# Tuning a nanobody against a DUF1330 protein

The target is a DUF1330 domain-containing protein from Gammaproteobacteria: MRFEMLVGLNLSNESLYTAYREAMAPLLTAHEGGFGCDFKVSEVLKAPADTGDATSINRVFTIYFASEQQKDAFFNHEAYQAIKAEYFEKSVNSTTIIASYFNTN

The starting binder is a nanobody (VHH): QVQLQESGGGLVQAGGSLRLSCAASGSSFRFDLMGWYRQAPGKLRELVAAILNGGIKVYADSVKGRFTISRDNAKNTVYLQMNSLKAEDTAVYYCNAERYSRGRRYDYWGQGTQVTVSS

Modelled complex:
């Protein structure tokens, strides 16, 4: 049973976000994580309730880990936090966690 | 057993340079991450720089542009070139190596080497 999150982003810099994905990928894989689905959003038809300007979501993806413990270890890792500050925080205006769940698949 | 041995620490004037080395022994495998942390008296240990498998390098904001991490896979050794040193860089520097296997993290630390920057 793996832990998954469905995430929407408002990207402000697609090239820098791509660099983020490349930089974090080895550490994500080491934590038995990955991306499931990954979509560019053509149009927001209805916005999630708790995100401020959710009409600006332009990227939606799932990210998964073998366990919630692995998810916590990954996001709390100091190397990840340095990658986040260098790339993610400079390329993403807002983050919406639409759902979190355990997946038997 | 995996052992990490740091070298290259010492006393240096502000604006000067040092190069730290950390050699790993007792390992038949390549680490997923090697890096450097530092701890000043009364402060928490903080990440300075790391190099991931695949060559991605990360740095703390406080050292960007001044420090460069590199790795020699043949020697299983990680280096930290520290330029333009400041008094606030004074700390014990620890070598760290990490391996991930089947959802488990194996974490290795050196004994530390003192870096002292005089103003």
């Amino acid at each position: 049973m793996r832990f998954e999150m469905l995430v929407g982003l408002n990207l402000s810099n697609e090239s820098l976000y791509t660099a983020y994905r490349e930089a974090m990928a080895p550490l994500l894989t080491a934590h038995e994580g990955g991306f499931g689905c990954d979509f560019k959003v053509s149009e927001v038809l209805k916005a999630p309730a708790d995100t401020g300007d959710a009409t600006s979501i332009n990227r939606v993806f799932t990210i998964y880990f073998a366990s919630e413990q692995q998810k916590d270890a990954f996001f709390n890792h100091e190397a990840y936090q340095a990658i986040k500050a260098e790339y993610f925080e400079k390329s993403v205006n807002s983050t919406t966690i639409i759902a979190s769940y355990f997946n038997t698949n | 057993q995996v052992q990490l041995q740091e070298s290259g620490g010492g006393l240096v004037q502000a604006g000067g340079s040092l190069r730290l080395s950390c050699a790993a022994s007792g390992s038949s495998f390549r680490f997923d991450l090697m890096g450097w942390y530092r701890q000043a008296p009364g402060k928490l240990r903080e990440l300075v720089a790391a190099i991931l498998n695949g060559g991605i390098k990360v740095y703390a904001d406080s050292v960007k542009g001044r420090f460069t991490i590199s790795r020699d896979n043949a020697k299983n050794t990680v280096y930290l070139q520290m330029n333009s040193l400041k008094a606030e860089d004074t700390a014990v520097y620890y070598c760290n190596a990490e391996r991930y296997s089947r959802g488990r993290r194996y974490d290795y630390w050196g004994q530390g080497t003192q870096v002292t920057v005089s103003s």

The site is mostly helical. One stretch of the target offers nonpolar A23, P26, L27 and A30, followed by H31 and the loop residue E32. Another runs from Q70 through the loop residue H77 to E78, A79, A82, I83 and E86. The nanobody meets this surface with its CDR loops and part of its framework.

All structures and binding outcomes here come from computation, and none has been measured. Residues are numbered sequentially along each chain, not by an antibody scheme. Each round mutates the parent, meaning the best nanobody so far.

## Round 1: G103L

G103 in CDR3 hydrogen-bonds through its backbone to target E32 and Q70. What happens when it gains a leucine side chain?

Prediction: Predicted binding is about the same, so the parent stays. L103 only grazes target E32 and the hydrogen bonds are gone, which suggests that they are not essential.

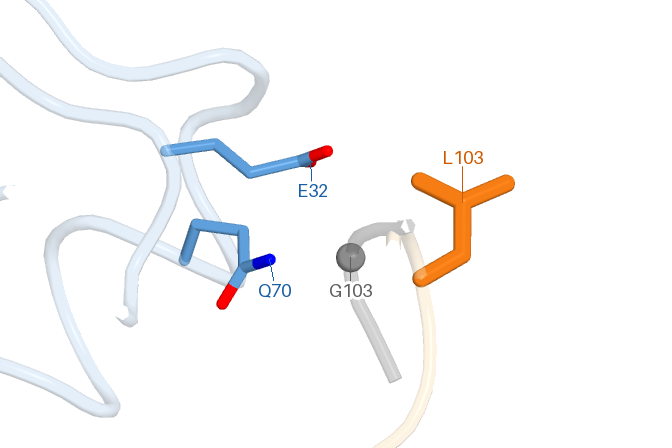
G103L beside target E32 and Q70, with the old side chain in gray, the new one in orange and target residues in blue. Each close-up shows one of several predicted models, with close polar atoms joined by dashes; the text goes by what most predictions agree on, which may be fewer bonds.

## Round 2: L52Y

L52 in CDR2 rests against target L27. How does a larger, aromatic tyrosine fare there?

Prediction: Binding is predicted to be weaker, and L52 is kept. The variant has no reliable pose, but a rigid ring with a polar tip may fit this nonpolar spot less well than leucine.

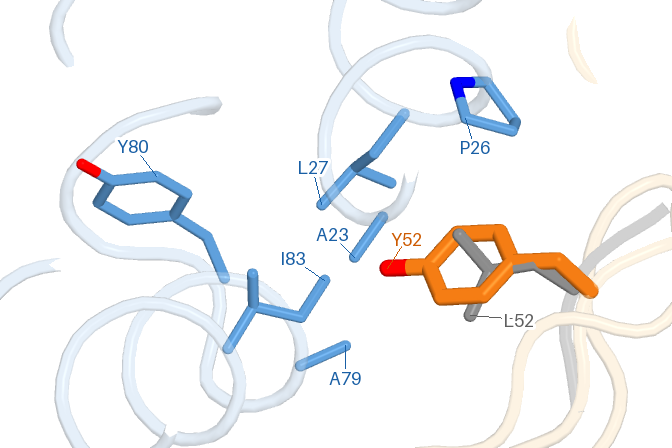
L52Y overlaid on the parent's pose, with target residues including P26, L27 and I83.

## Round 3: E98S+R102N

In CDR3, E98 lies against target H77 and hydrogen-bonds to it, while R102 brushes target E32. What if both become shorter and neutral?

Prediction: The pair gives weaker predicted binding and is dropped. No dependable pose emerges. Serine is probably too short to reach target H77, though either mutation could be responsible.

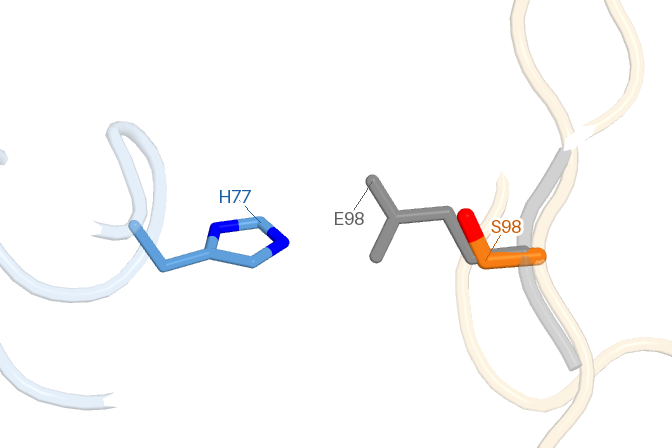
E98S overlaid on the parent's pose, beside target H77.

## Round 4: G103H

The parent's G103 still makes its backbone hydrogen bonds to target E32 and Q70. Does histidine behave as leucine does here?

Prediction: Predicted binding is weaker, so glycine remains. The variant cannot be placed with confidence. Since leucine is tolerated, the trouble may be the ring's shape or polarity, more than the mere presence of a side chain.

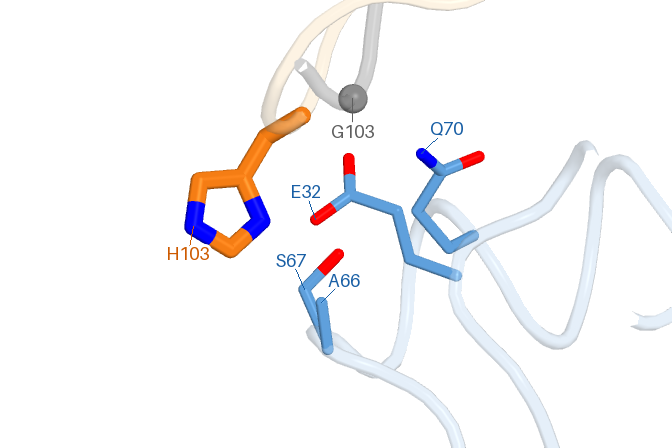
G103H with target E32, A66, S67 and Q70.

## Round 5: V58E

V58 in CDR2 nestles against target A79, A82 and I83. What does glutamate do in its place?

Prediction: It makes predicted binding weaker, and V58 stays. The pose is uncertain, but pressing a charge against a nonpolar patch would cost it contact with water, and nearby target E86 may repel it.

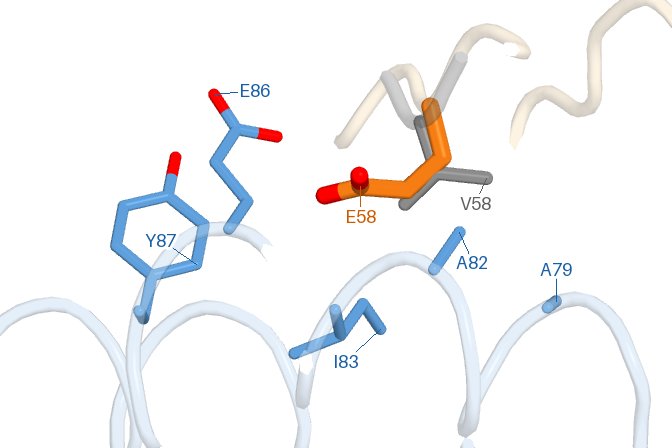
V58E with target A79, A82, I83, E86 and Y87.

## Round 6: R30S+I56V

R30 in CDR1 has no steady contact with the target, and I56 in CDR2 leans on target A23. What follows from shrinking both?

Prediction: Predicted binding is stronger, and this becomes the parent. V56 touches target P26 as well as A23, while S30 has no lasting contact. Elsewhere, binder V58 loses target A82, and binder D61 comes near the like-charged target E86. Valine may sit more snugly on the helix, but its effect cannot be separated from that of R30S.

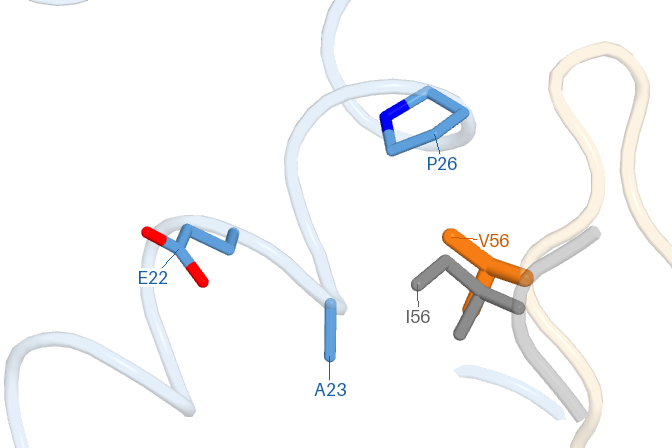
I56V with target E22, A23 and P26.

## Round 7: L33T+L52I

L33 in CDR1 lightly touches target L27, H77 and A79, and L52 now lies against target P26 and L27. How do threonine and isoleucine compare with these leucines?

Prediction: Modelled binding is far weaker, and both leucines are retained. There is no trustworthy pose to inspect. Both replacements branch close to the backbone and threonine adds polarity, so either might disturb the packing around target L27.

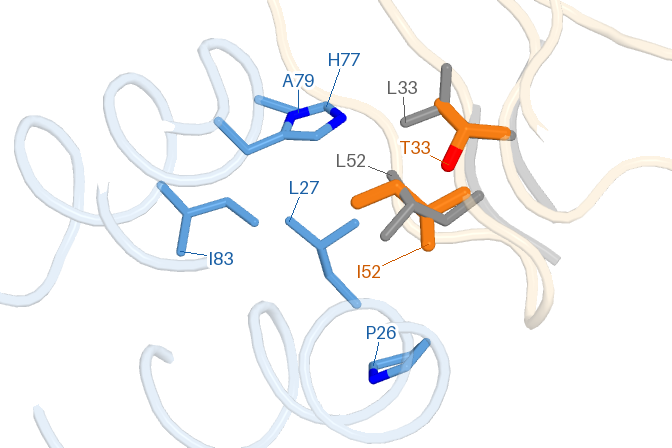
L33T+L52I with target P26, L27, H77, A79 and I83.

## Round 8: V56N+V58D

V56 contacts target A23 and P26, while V58 contacts target A79 and I83. What if these CDR2 valines become an amide and an acid?

Prediction: Far weaker binding is predicted, leaving the parent in place. No pose is convincing. Together with V58E, this suggests that these nonpolar patches suit polar groups poorly, although V56N is not tested alone.

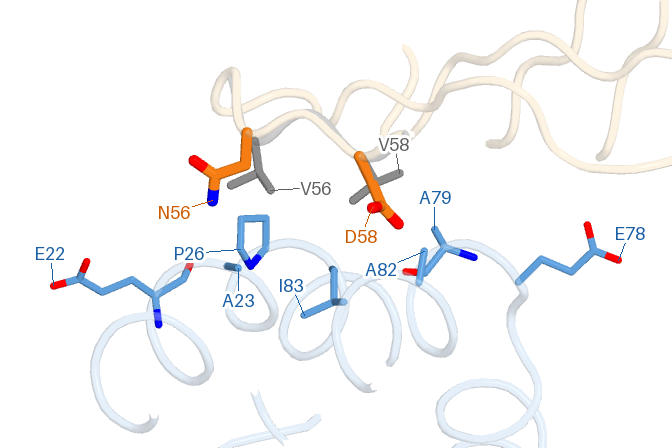
V56N+V58D overlaid on the parent's pose, with target residues including A23, P26, A79 and I83.

## Round 9: R99H

R99 in CDR3 makes no consistent contact with the target. Does a change to histidine matter?

Prediction: Predicted binding is essentially unchanged, and R99 stays. H99 finds no steady partner either. Binder Y37 gains contact with target E78 while binder G103 loses its hydrogen bond to target E32, and these shifts may offset each other.

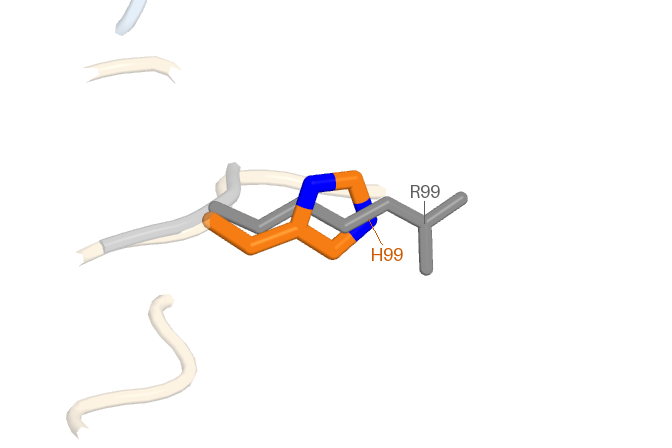
R99H, with no target residue close enough to draw.

## Round 10: N53D

N53 in CDR2 just reaches target P26. What comes of a similarly shaped side chain with a negative charge?

Prediction: There is little change in predicted binding, so the mutation is not kept. D53 still only skims target P26. Binder V56 loses its packing on that proline, and binder G103 its hydrogen bond to target E32, at no evident net cost.

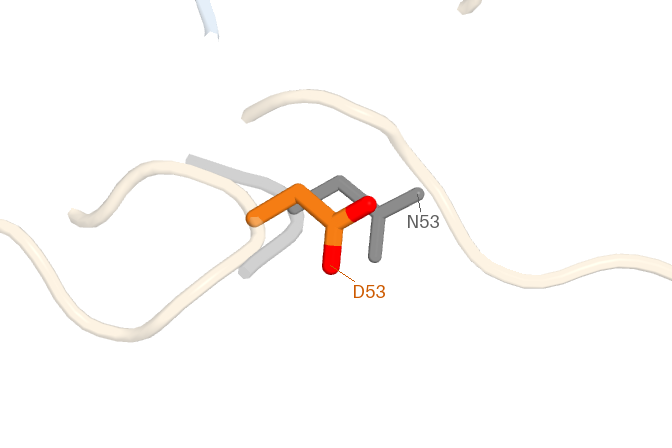
Close-up of N53D, without any target residue near enough to show.

## Round 11: D32N

D32 in CDR1 sits against target A30. What happens when the acid becomes a neutral amide?

Prediction: Stronger predicted binding makes this the new parent. N32 only grazes target A30, so the contacts do not explain the gain. Removing a charge beside a nonpolar residue, at a site with several glutamates, may be what helps.

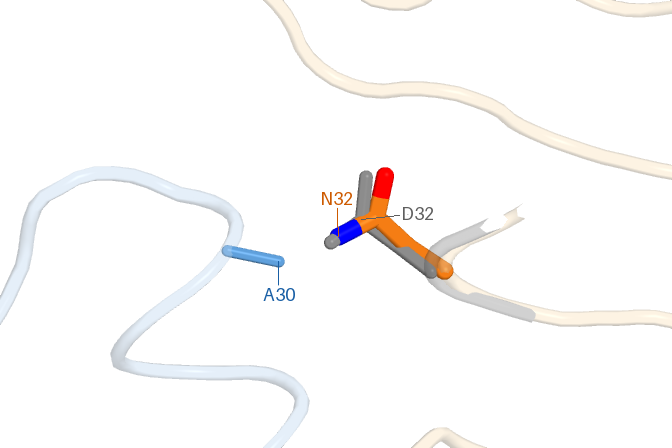
D32N beside target A30.

## Round 12: N53W+V56I

N53 brushes target P26, and V56 rests on target A23 and P26. How does the interface respond to more nonpolar bulk at both positions?

Prediction: Binding is computed to be weaker, and the pair is set aside. W53 has no steady contact and I56 touches only target A23, although binder L47 gains a backbone hydrogen bond to target E78. This fits a preference for valine at position 56, but the tryptophan could equally be the cause.

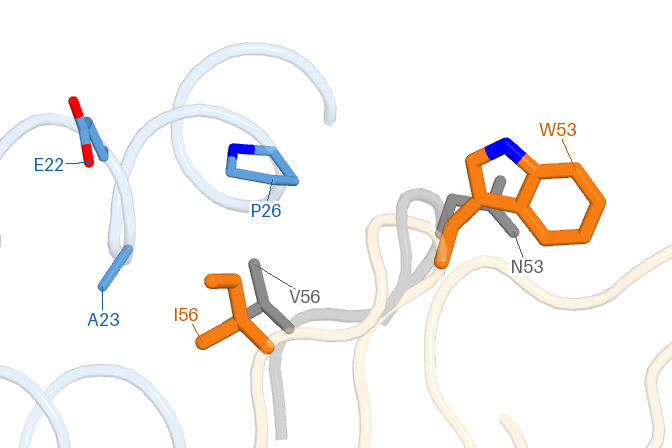
N53W+V56I with target E22, A23 and P26.

## Round 13: E98T

E98 presses against target H77 and hydrogen-bonds to it. Can threonine, which also forms hydrogen bonds, take over?

Prediction: Predicted binding is far weaker, so E98 is kept. The variant has no reliable pose. This single mutation isolates position 98 and suggests that target H77 calls for glutamate's reach, its charge or both, which serine also lacks.

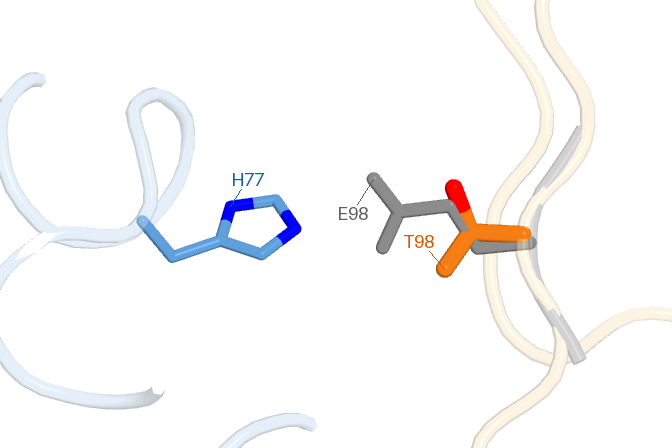
E98T overlaid on the parent's pose, beside target H77.

## Round 14: G103Y

In the current parent, G103 makes only glancing contact with target E32 and Q70. What does a tyrosine bring?

Prediction: The result is weaker predicted binding, and glycine stays. Y103 merely skims target E32. With histidine also unfavorable and leucine tolerated, aromatic rings seem poorly suited to this part of CDR3.

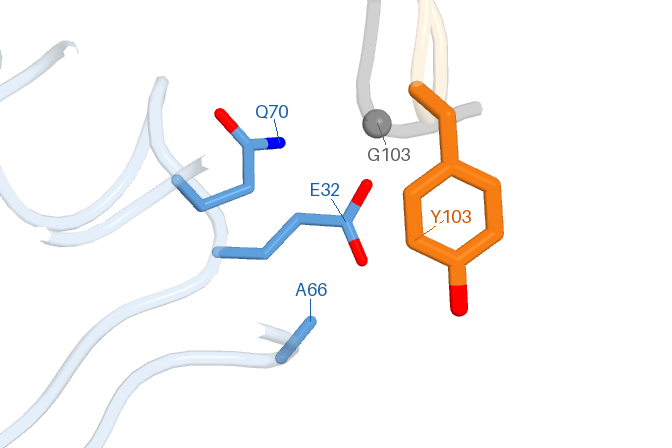
G103Y with target E32, A66 and Q70.

## Round 15: N53D

N53 still lightly touches target P26, but the parent now carries D32N. How does aspartate fare in this background?

Prediction: This time predicted binding is stronger, and N53D joins the parent. Its contact with target P26 remains slight and offers no explanation. Only D32N distinguishes this parent from that of round 10, so perhaps a negative charge at position 53 helps once the binder's own D32 is gone.

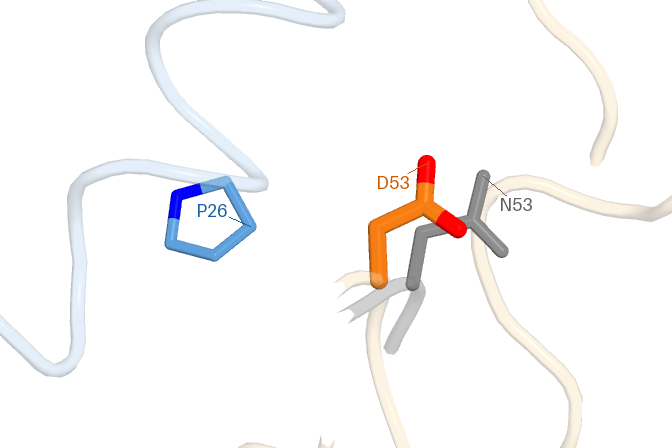
N53D beside target P26.

## Round 16: S101P

S101 in CDR3 has no regular partner on the target. What does proline, with its restricted backbone, do here?

Prediction: Binding is predicted to be stronger, and S101P is carried forward. P101 makes no steady contact itself, but its neighbor Y100 gains a hydrogen bond to target H77. Proline may hold the loop in a shape that presents that tyrosine well.

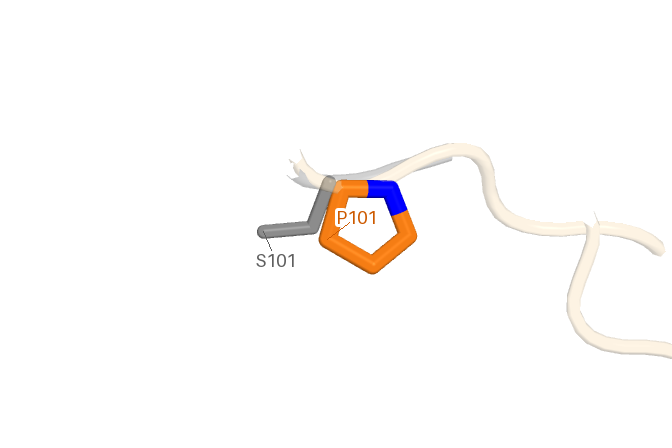
S101P, with no target residue within drawing range.

## Round 17: G55D+R102G

G55 in CDR2 has no persistent target contact, while R102 in CDR3 grazes target E32 and Q70. What is the effect of adding an acid and removing an arginine?

Prediction: The pair gives stronger predicted binding and is kept. D55 has no steady contact, and G102 grazes the same residues as before. Elsewhere, binder K64 now lies against target E86, and binder R105 against target H77. The nanobody may settle slightly differently, though neither mutation can be credited alone.

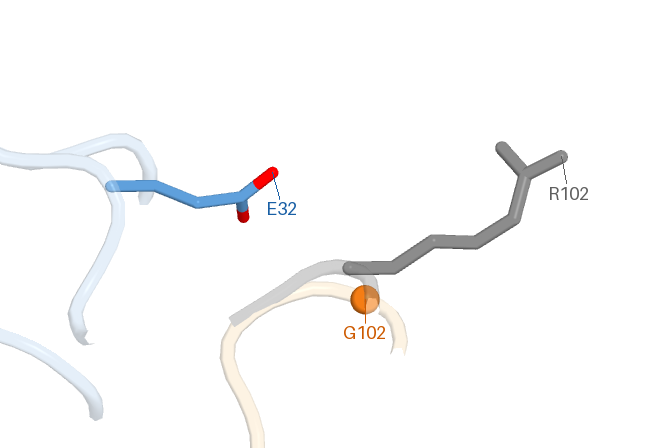
R102G beside target E32.

## What this target wants

The best design carries R30S+D32N+N53D+G55D+I56V+S101P+R102G. Its predicted binding is far stronger than that of the starting nanobody, and its interface is modelled with confidence.

Its sequence is: QVQLQESGGGLVQAGGSLRLSCAASGSSFSFNLMGWYRQAPGKLRELVAAILDGDVKVYADSVKGRFTISRDNAKNTVYLQMNSLKAEDTAVYYCNAERYPGGRRYDYWGQGTQVTVSS

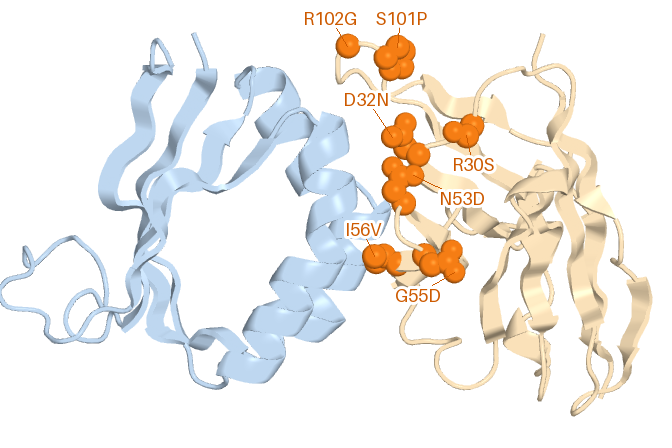
The whole final complex, with the target in pale blue, the binder in pale orange and side chains that differ from the start as orange spheres.

In CDR2, the predictions favor modest aliphatic side chains against the target's nonpolar helix faces: L52 on target P26 and L27, V56 on target A23 and P26, and V58 on target I83. In CDR3, they favor glutamate at position 98, hydrogen-bonded to target H77. Binder Y100 bonds to the same histidine while covering target A30 and H31, and the backbone of binder G103 bonds to target Q70.

Several contacts in the final model are untested by mutation. Binder Y37, L47 and R105 meet target E78 through a hydrogen bond, packing and a salt bridge respectively, and binder K64 forms a salt bridge with target E86.

Around this core, the predictions favor a neutral amide at binder position 32, aspartate at 53 once that amide is present, and proline at 101, so residues with little or no target contact deserve attention. They disfavor an acid at 58, tyrosine at 52, a short hydroxyl side chain at 98 and aromatic rings at 103, along with the pairs L33T+L52I, V56N+V58D and N53W+V56I.